Engineer: Which surface of the target does the binder cover? The target is a putative gamma-glutamylcyclotransferase from Hellea balneolensis.

Target sequence: MSGHYENTAFAMPALGAPKMAKPDNSATRLFVYGTLAPGEENHHIMDGMRGEWKPAHVNGRRMDSGWGVQNRHPGFIPDAKAEPVRGLVFISDDLPQNWARLDRFEGADYHREPVVATLEDGNTVNAQIYRVFVSKRKH

Starting binder, a 70-residue minibinder: SPEEVKRRFEELLAELRELVAQLRAAPDDQEDALVDRIKEVIRQMVEIIRDDENYPIIKGGYREIDEILA

Backbone model:
């Protein structure tokens, strides 16, 4: 996580309808597995957006080390064949106006990707996740 | 065009493979520069994937990046 950014009041343009392979509703959902969650150290970054927090899981690997995972903030690599990892889905119609700000907060080492999240009731929703890319070190 | 997007993405994949191979062979004092180059290539690839017009053309692009880095 690259730190705290407060820029001129840029908002991400409202997302248009997603393409055929990407459902429209991921633009209003964010899966959170780290410090943005309620009660966590960076939750204040979510202030100003109205919404709901629902328990969920996403298949993948949560990690504490790697490229961009050096500030004690976890990373995630989605993988539909991997084990479920617990987190929360934030559901908010305010997200489309805030993606640019959230992207700047997360920094250059975290990237948004659409994922499928499973809620406690077993239903699935499409959401965005901030993921990392890591390589095995030669050492 | 779809073919141009795919060709550009494949060119970036090839560059990524080469940089990762270089990283694995590099002395420790060159690792930071190669990692920076790799991150920039990944950034460009992600920009292509995240453009709504390109997503149907390059579905699975994140997975291809993961496979090269593995």

Analyst: Mainly the binder's second and fourth helices cover the target's loop residues Trp67 and Phe133 and a strand running through His111. Nearby lie the target's acidic Asp103 and Asp109, its Arg131, and a basic tail from Lys136 onward. All structures and binding effects here are computed, not measured.

Engineer: What is the predicted verdict on Val35→Asp: tighter, looser or the same?

Analyst: Tighter. In the binder's second helix, Val35 only rests against the target's Trp67. Aspartate keeps that contact and adds a hydrogen bond, plausibly because a carboxylate suits the indole NH. Binder Leu69 gains a backbone bond to target Lys136, while links to target Lys138 disappear. This mutant becomes the template.

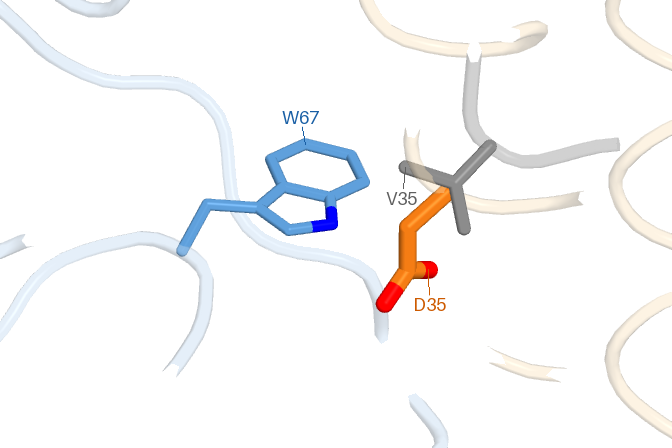
Val35→Asp beside target Trp67, with the old side chain gray, the new one orange and target residues blue. Each close-up shows one of several predicted models, with close polar atoms joined by dashes; the text goes by what most predictions agree on, which may be fewer bonds.

Engineer: Would Leu23→Phe be a step backward?

Analyst: Yes, predicted binding worsens. Leu23, in the first helix, grazes the target's Ser135 and Arg137. Phenylalanine lies against both and makes a backbone hydrogen bond to Arg137, but binder Leu69 loses its bond to target Lys136, which may outweigh the gain.

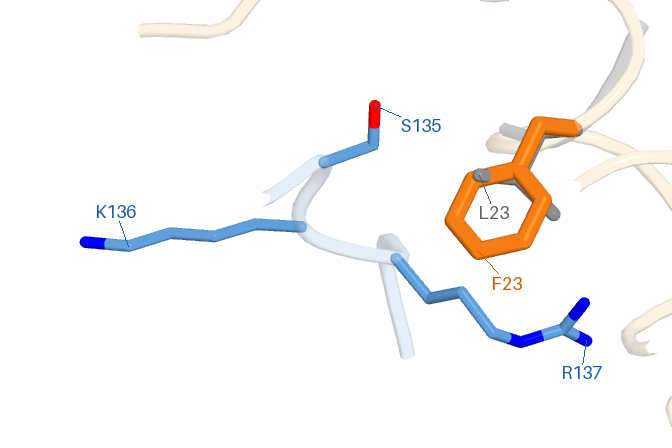
Leu23→Phe with target Ser135, Lys136 and Arg137.

Engineer: Does Lys39→Asn do anything to binding?

Analyst: It greatly weakens it in the prediction. Lys39, in the second helix, lies along the target's Trp67 and forms a salt bridge with its Asp109. Asparagine is short and uncharged, so probably does neither job, and no reliable pose emerges.

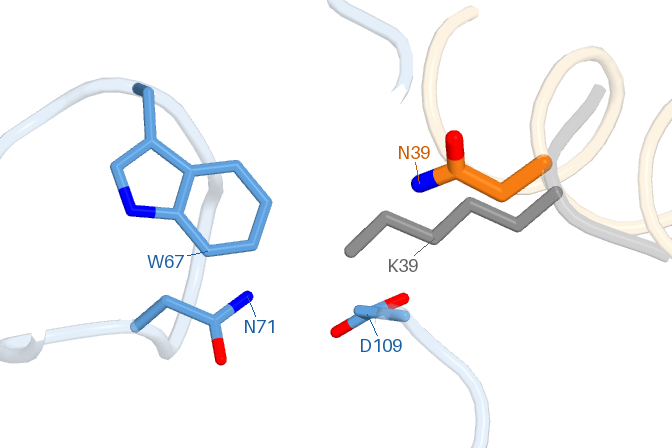
Lys39→Asn with target Trp67, Asn71 and Asp109.

Engineer: Is complex formation favored or disfavored by Arg24→Asp?

Analyst: Favored, by computation. This first-helix arginine just brushes the target's Lys136 and Arg137. With aspartate the pose shifts, a backbone hydrogen bond forms to target Lys138, and binder Val20 and Leu23 meet Lys136, though Leu69 gives up some tail contacts. Replacing positive charge with negative likely suits this basic stretch. The template takes the change.

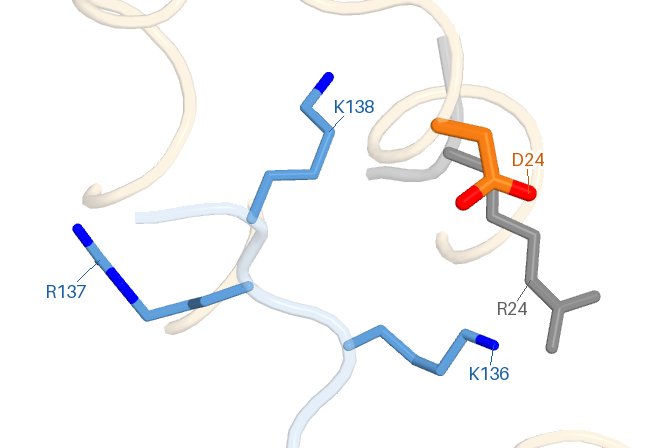
Arg24→Asp with target Lys136, Arg137 and Lys138.

Engineer: What is the expected outcome of Val46→Leu?

Analyst: Probably diminished binding. Either side chain reaches from the second helix to the target's His111 and Phe133, but with leucine, binder Tyr62 loses touch with Phe133. The extra bulk may crowd a snug spot.

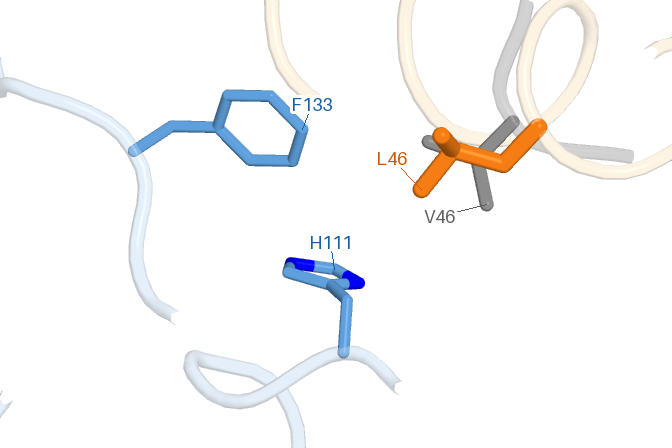
Val46→Leu with target His111 and Phe133.

Engineer: Is the interaction likely to be reinforced by Leu69→Met?

Analyst: No, it is predicted to stay about as it is. Leu69, in the fourth helix, touches the target's Phe133 and Lys136, with a backbone hydrogen bond to the latter. Methionine trades Phe133 for Trp67 and drops that bond, while binder Asp35 gains one to target Ser135. These may cancel out. The template keeps leucine.

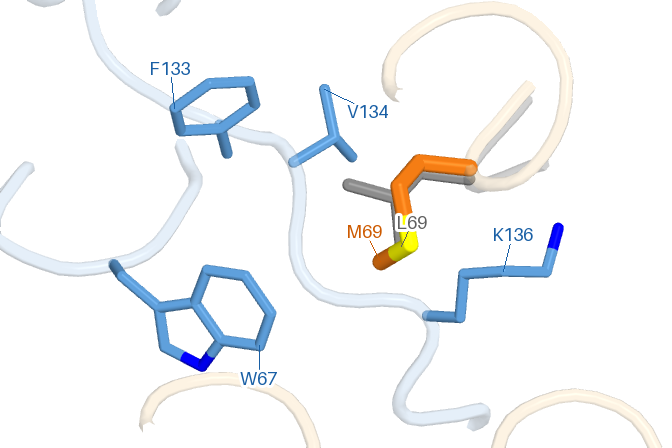
Leu69→Met with target Trp67, Phe133, Val134 and Lys136.

Engineer: Your verdict on Leu23→Arg?

Analyst: Tighter, as modelled. Leucine now touches the target's Lys136 and makes a backbone hydrogen bond to Lys138. Arginine instead hydrogen-bonds to target Ser135 and the Lys136 backbone, and lies against Arg137. Binder Leu69 also engages Ser135, though a few other tail contacts go. Long-reaching hydrogen-bond donors, which leucine and phenylalanine side chains lack, seem worthwhile even beside a basic tail. This is the new template.

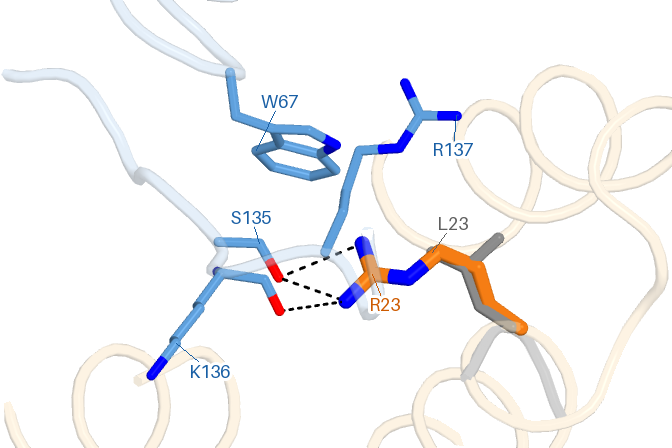
Leu23→Arg with target Trp67, Ser135, Lys136 and Arg137, the old binder laid onto the new pose.

Engineer: On this template, would Lys39→Asn be a step backward?

Analyst: Yes, a long one in the prediction. Lysine's contact with target Trp67 and its salt bridge to Asp109 give way to a faint touch on Asp109. The pose shifts and binder Asp35 leaves Trp67 too, suggesting that the lysine steadies its neighbors.

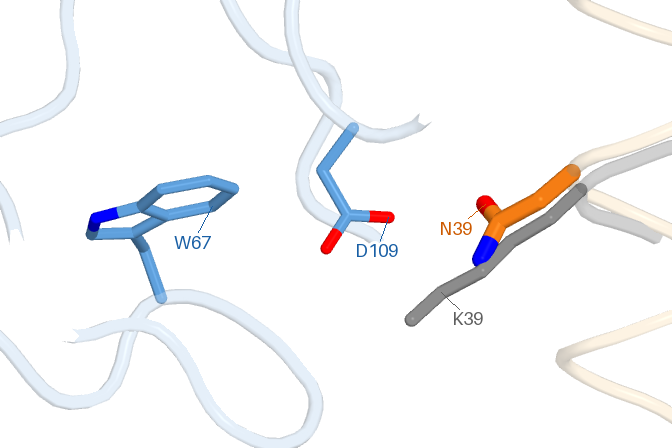
Lys39→Asn with target Trp67 and Asp109.

Engineer: Does Ile42→Phe affect binding at all?

Analyst: Yes, computed binding falls sharply. Ile42, in the second helix, touches the target's Trp67 and Phe133. The ring keeps both and adds His111, and binder Arg50 and Asp52 find new polar partners. But binder Asp35 loses Trp67, and Lys39 its salt bridge. The larger side chain may pry that part of the helix away.

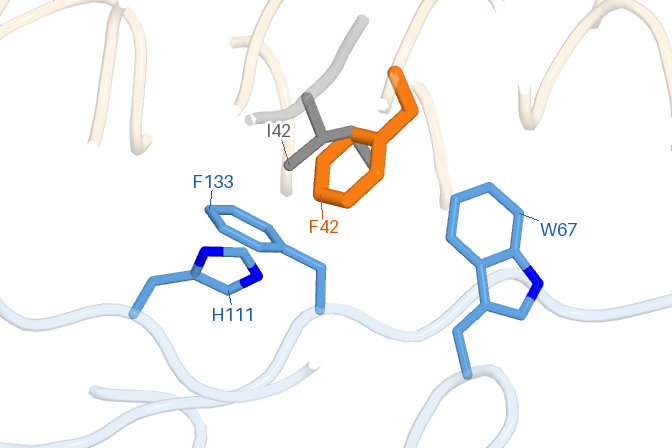
Ile42→Phe with target Trp67, His111 and Phe133.

Engineer: Does Ile42→Pro favor or disfavor the complex?

Analyst: It is predicted to disfavor it. Of isoleucine's two aromatic partners, proline keeps only target Phe133, and binder Asp35 again loses Trp67, despite some gains elsewhere. Proline can also kink a helix. Both replacements suggest that isoleucine's shape fits this site.

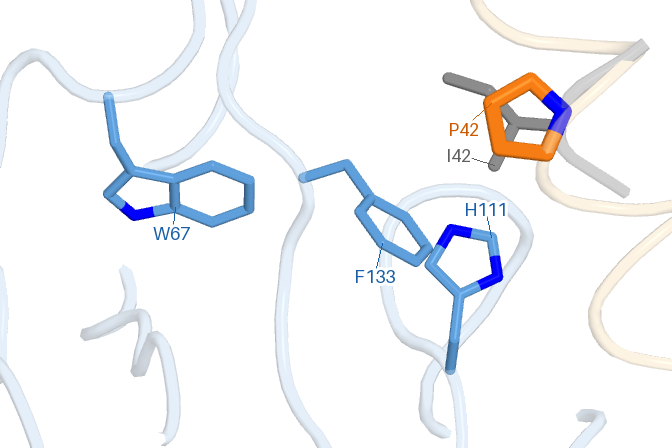
Ile42→Pro with target Trp67, His111 and Phe133.

Engineer: What should we expect from Lys39→Tyr?

Analyst: Probably much diminished binding. Tyrosine cannot form lysine's salt bridge to target Asp109 and finds no lasting contact, while binder Asp35 and Ile38 both let go of target Trp67. As with asparagine, the missing flexible, positive side chain is the likely cause.

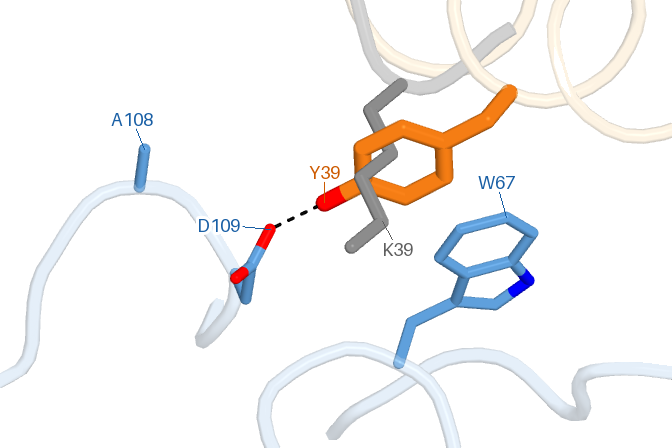
Lys39→Tyr with target Trp67, Ala108 and Asp109.

Engineer: Is Glu31→Asp likely to reinforce the interaction?

Analyst: No, it is predicted to undermine it badly. Glu31, in the second helix, forms a salt bridge with the target's Arg137. Aspartate has the same charge but is one carbon shorter, apparently too short, and holds no stable contact. The pose shifts, and binder Arg23 and Leu69 also lose tail contacts.

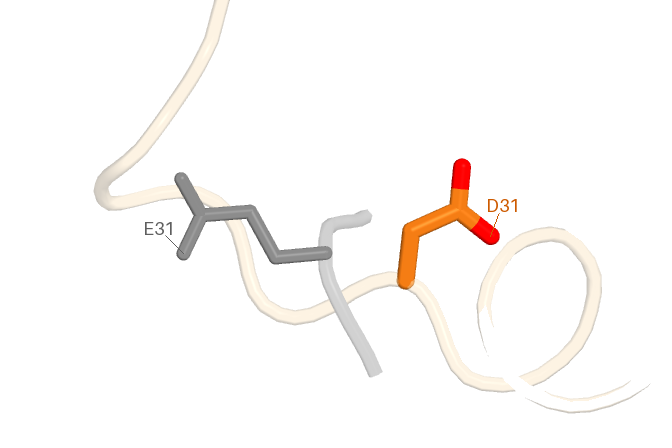
Glu31→Asp, the old binder laid onto the new pose, with no target residue close enough to draw.

Engineer: Tighter, looser or the same with Leu69→Tyr?

Analyst: Looser, in the model. Tyrosine keeps leucine's contacts with target Phe133, Val134 and Ser135. Elsewhere, binder Asp24 gains a salt bridge to target Arg137, but binder Glu31 loses its own, and Asp35 loses its hydrogen bond to target Trp67. A rigid ring may disturb the neighborhood more than flexible methionine does.

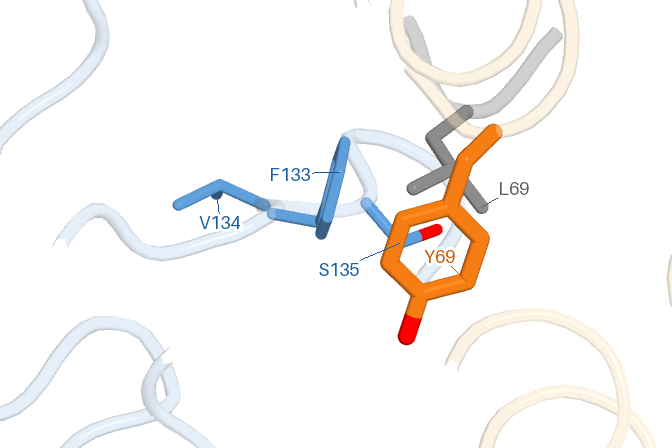
Leu69→Tyr with target Phe133, Val134 and Ser135.

Engineer: Would Asp66→Leu set the binder back?

Analyst: Yes, predicted binding worsens greatly. Asp66, in the fourth helix, forms a salt bridge with the target's Arg131 and touches Phe133. The mutant adopts a different pose, with leucine against target Trp53 and Pro55. That charge pair probably helps fix where the binder sits.

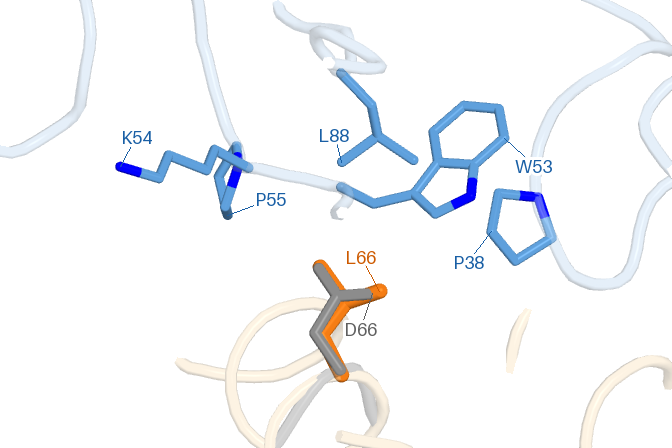
Asp66→Leu with target Trp53, Lys54 and Pro55, the old binder laid onto the new pose.

Engineer: Does Asp52→Trp do anything to binding?

Analyst: Yes, it weakens modelled binding. Asp52, in the third helix, sits near a like charge, the target's Asp24. Tryptophan removes that repulsion but makes no persistent contact, and the pose shifts. The contacts do not explain the loss.

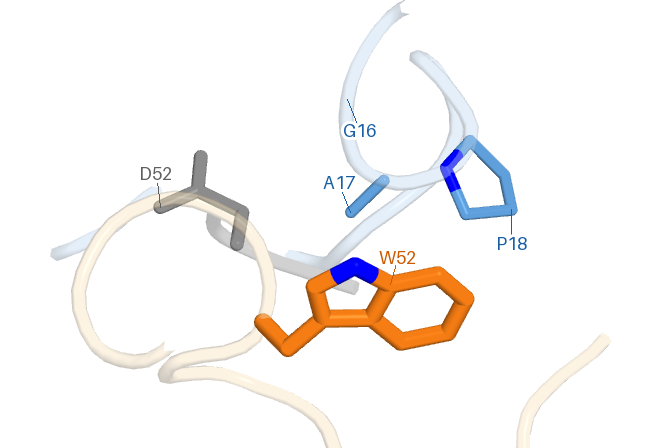
Asp52→Trp with target Gly16, Ala17 and Pro18, the old binder laid onto the new pose.

Engineer: Is complex formation favored or disfavored by Asp52→Pro?

Analyst: Favored, in the prediction. Proline also removes the charge near target Asp24 without a lasting contact of its own. Binder Asp28 gains a hydrogen bond to target His139, and binder Tyr62 exchanges target Phe133 for Pro114. Given tryptophan's result, losing the charge is not enough; proline's compactness or rigidity may help. The change joins the template.

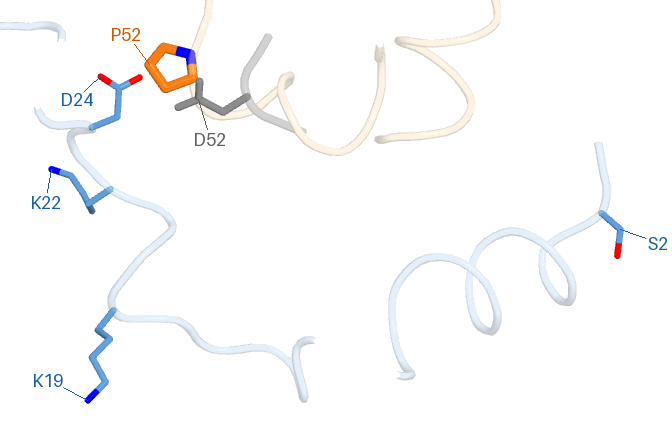
Asp52→Pro with target Ser2, Lys19, Lys22 and Asp24.

Engineer: Which design is best overall?

Analyst: This one, carrying Leu23→Arg, Arg24→Asp, Val35→Asp and Asp52→Pro. It is predicted to bind far better than the start, with a confidently modelled interface.

Final sequence: SPEEVKRRFEELLAELRELVAQRDAAPDDQEDALDDRIKEVIRQMVEIIRDPENYPIIKGGYREIDEILA

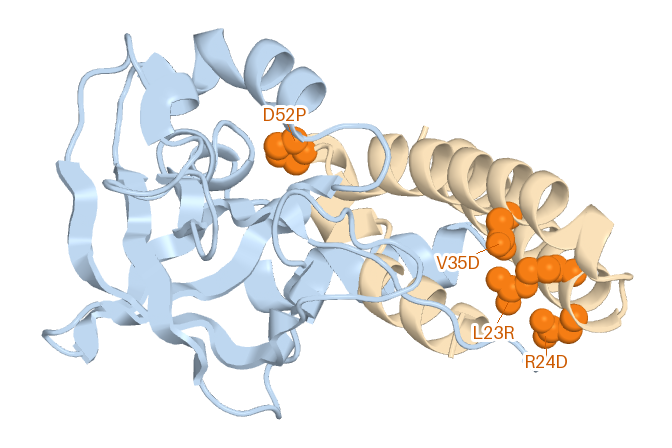
The whole final complex, with the target pale blue, the binder pale orange and side chains that differ from the start as orange spheres.

Engineer: What does this target want from a binder?

Analyst: The predictions favor moderately sized hydrophobic side chains over the target's Trp67, His111 and Phe133: binder Ile42, Val46 and Leu69, with methionine tolerated at 69. Around them they favor charge pairs with enough reach: binder Lys39 to target Asp109, binder Asp66 to target Arg131, and binder Glu31 to target Arg137. Binder Asp35 supplies a hydrogen bond to target Trp67, Arg23 and Asp24 suit the target's tail, and proline suits position 52.

They disfavor neutralizing binder positions 39 or 66, shortening 31, enlarging 46, proline at 42, and aromatic rings at 23, 39, 42, 52 or 69. New contacts seldom appear to pay when they cost the hold on the target's Trp67.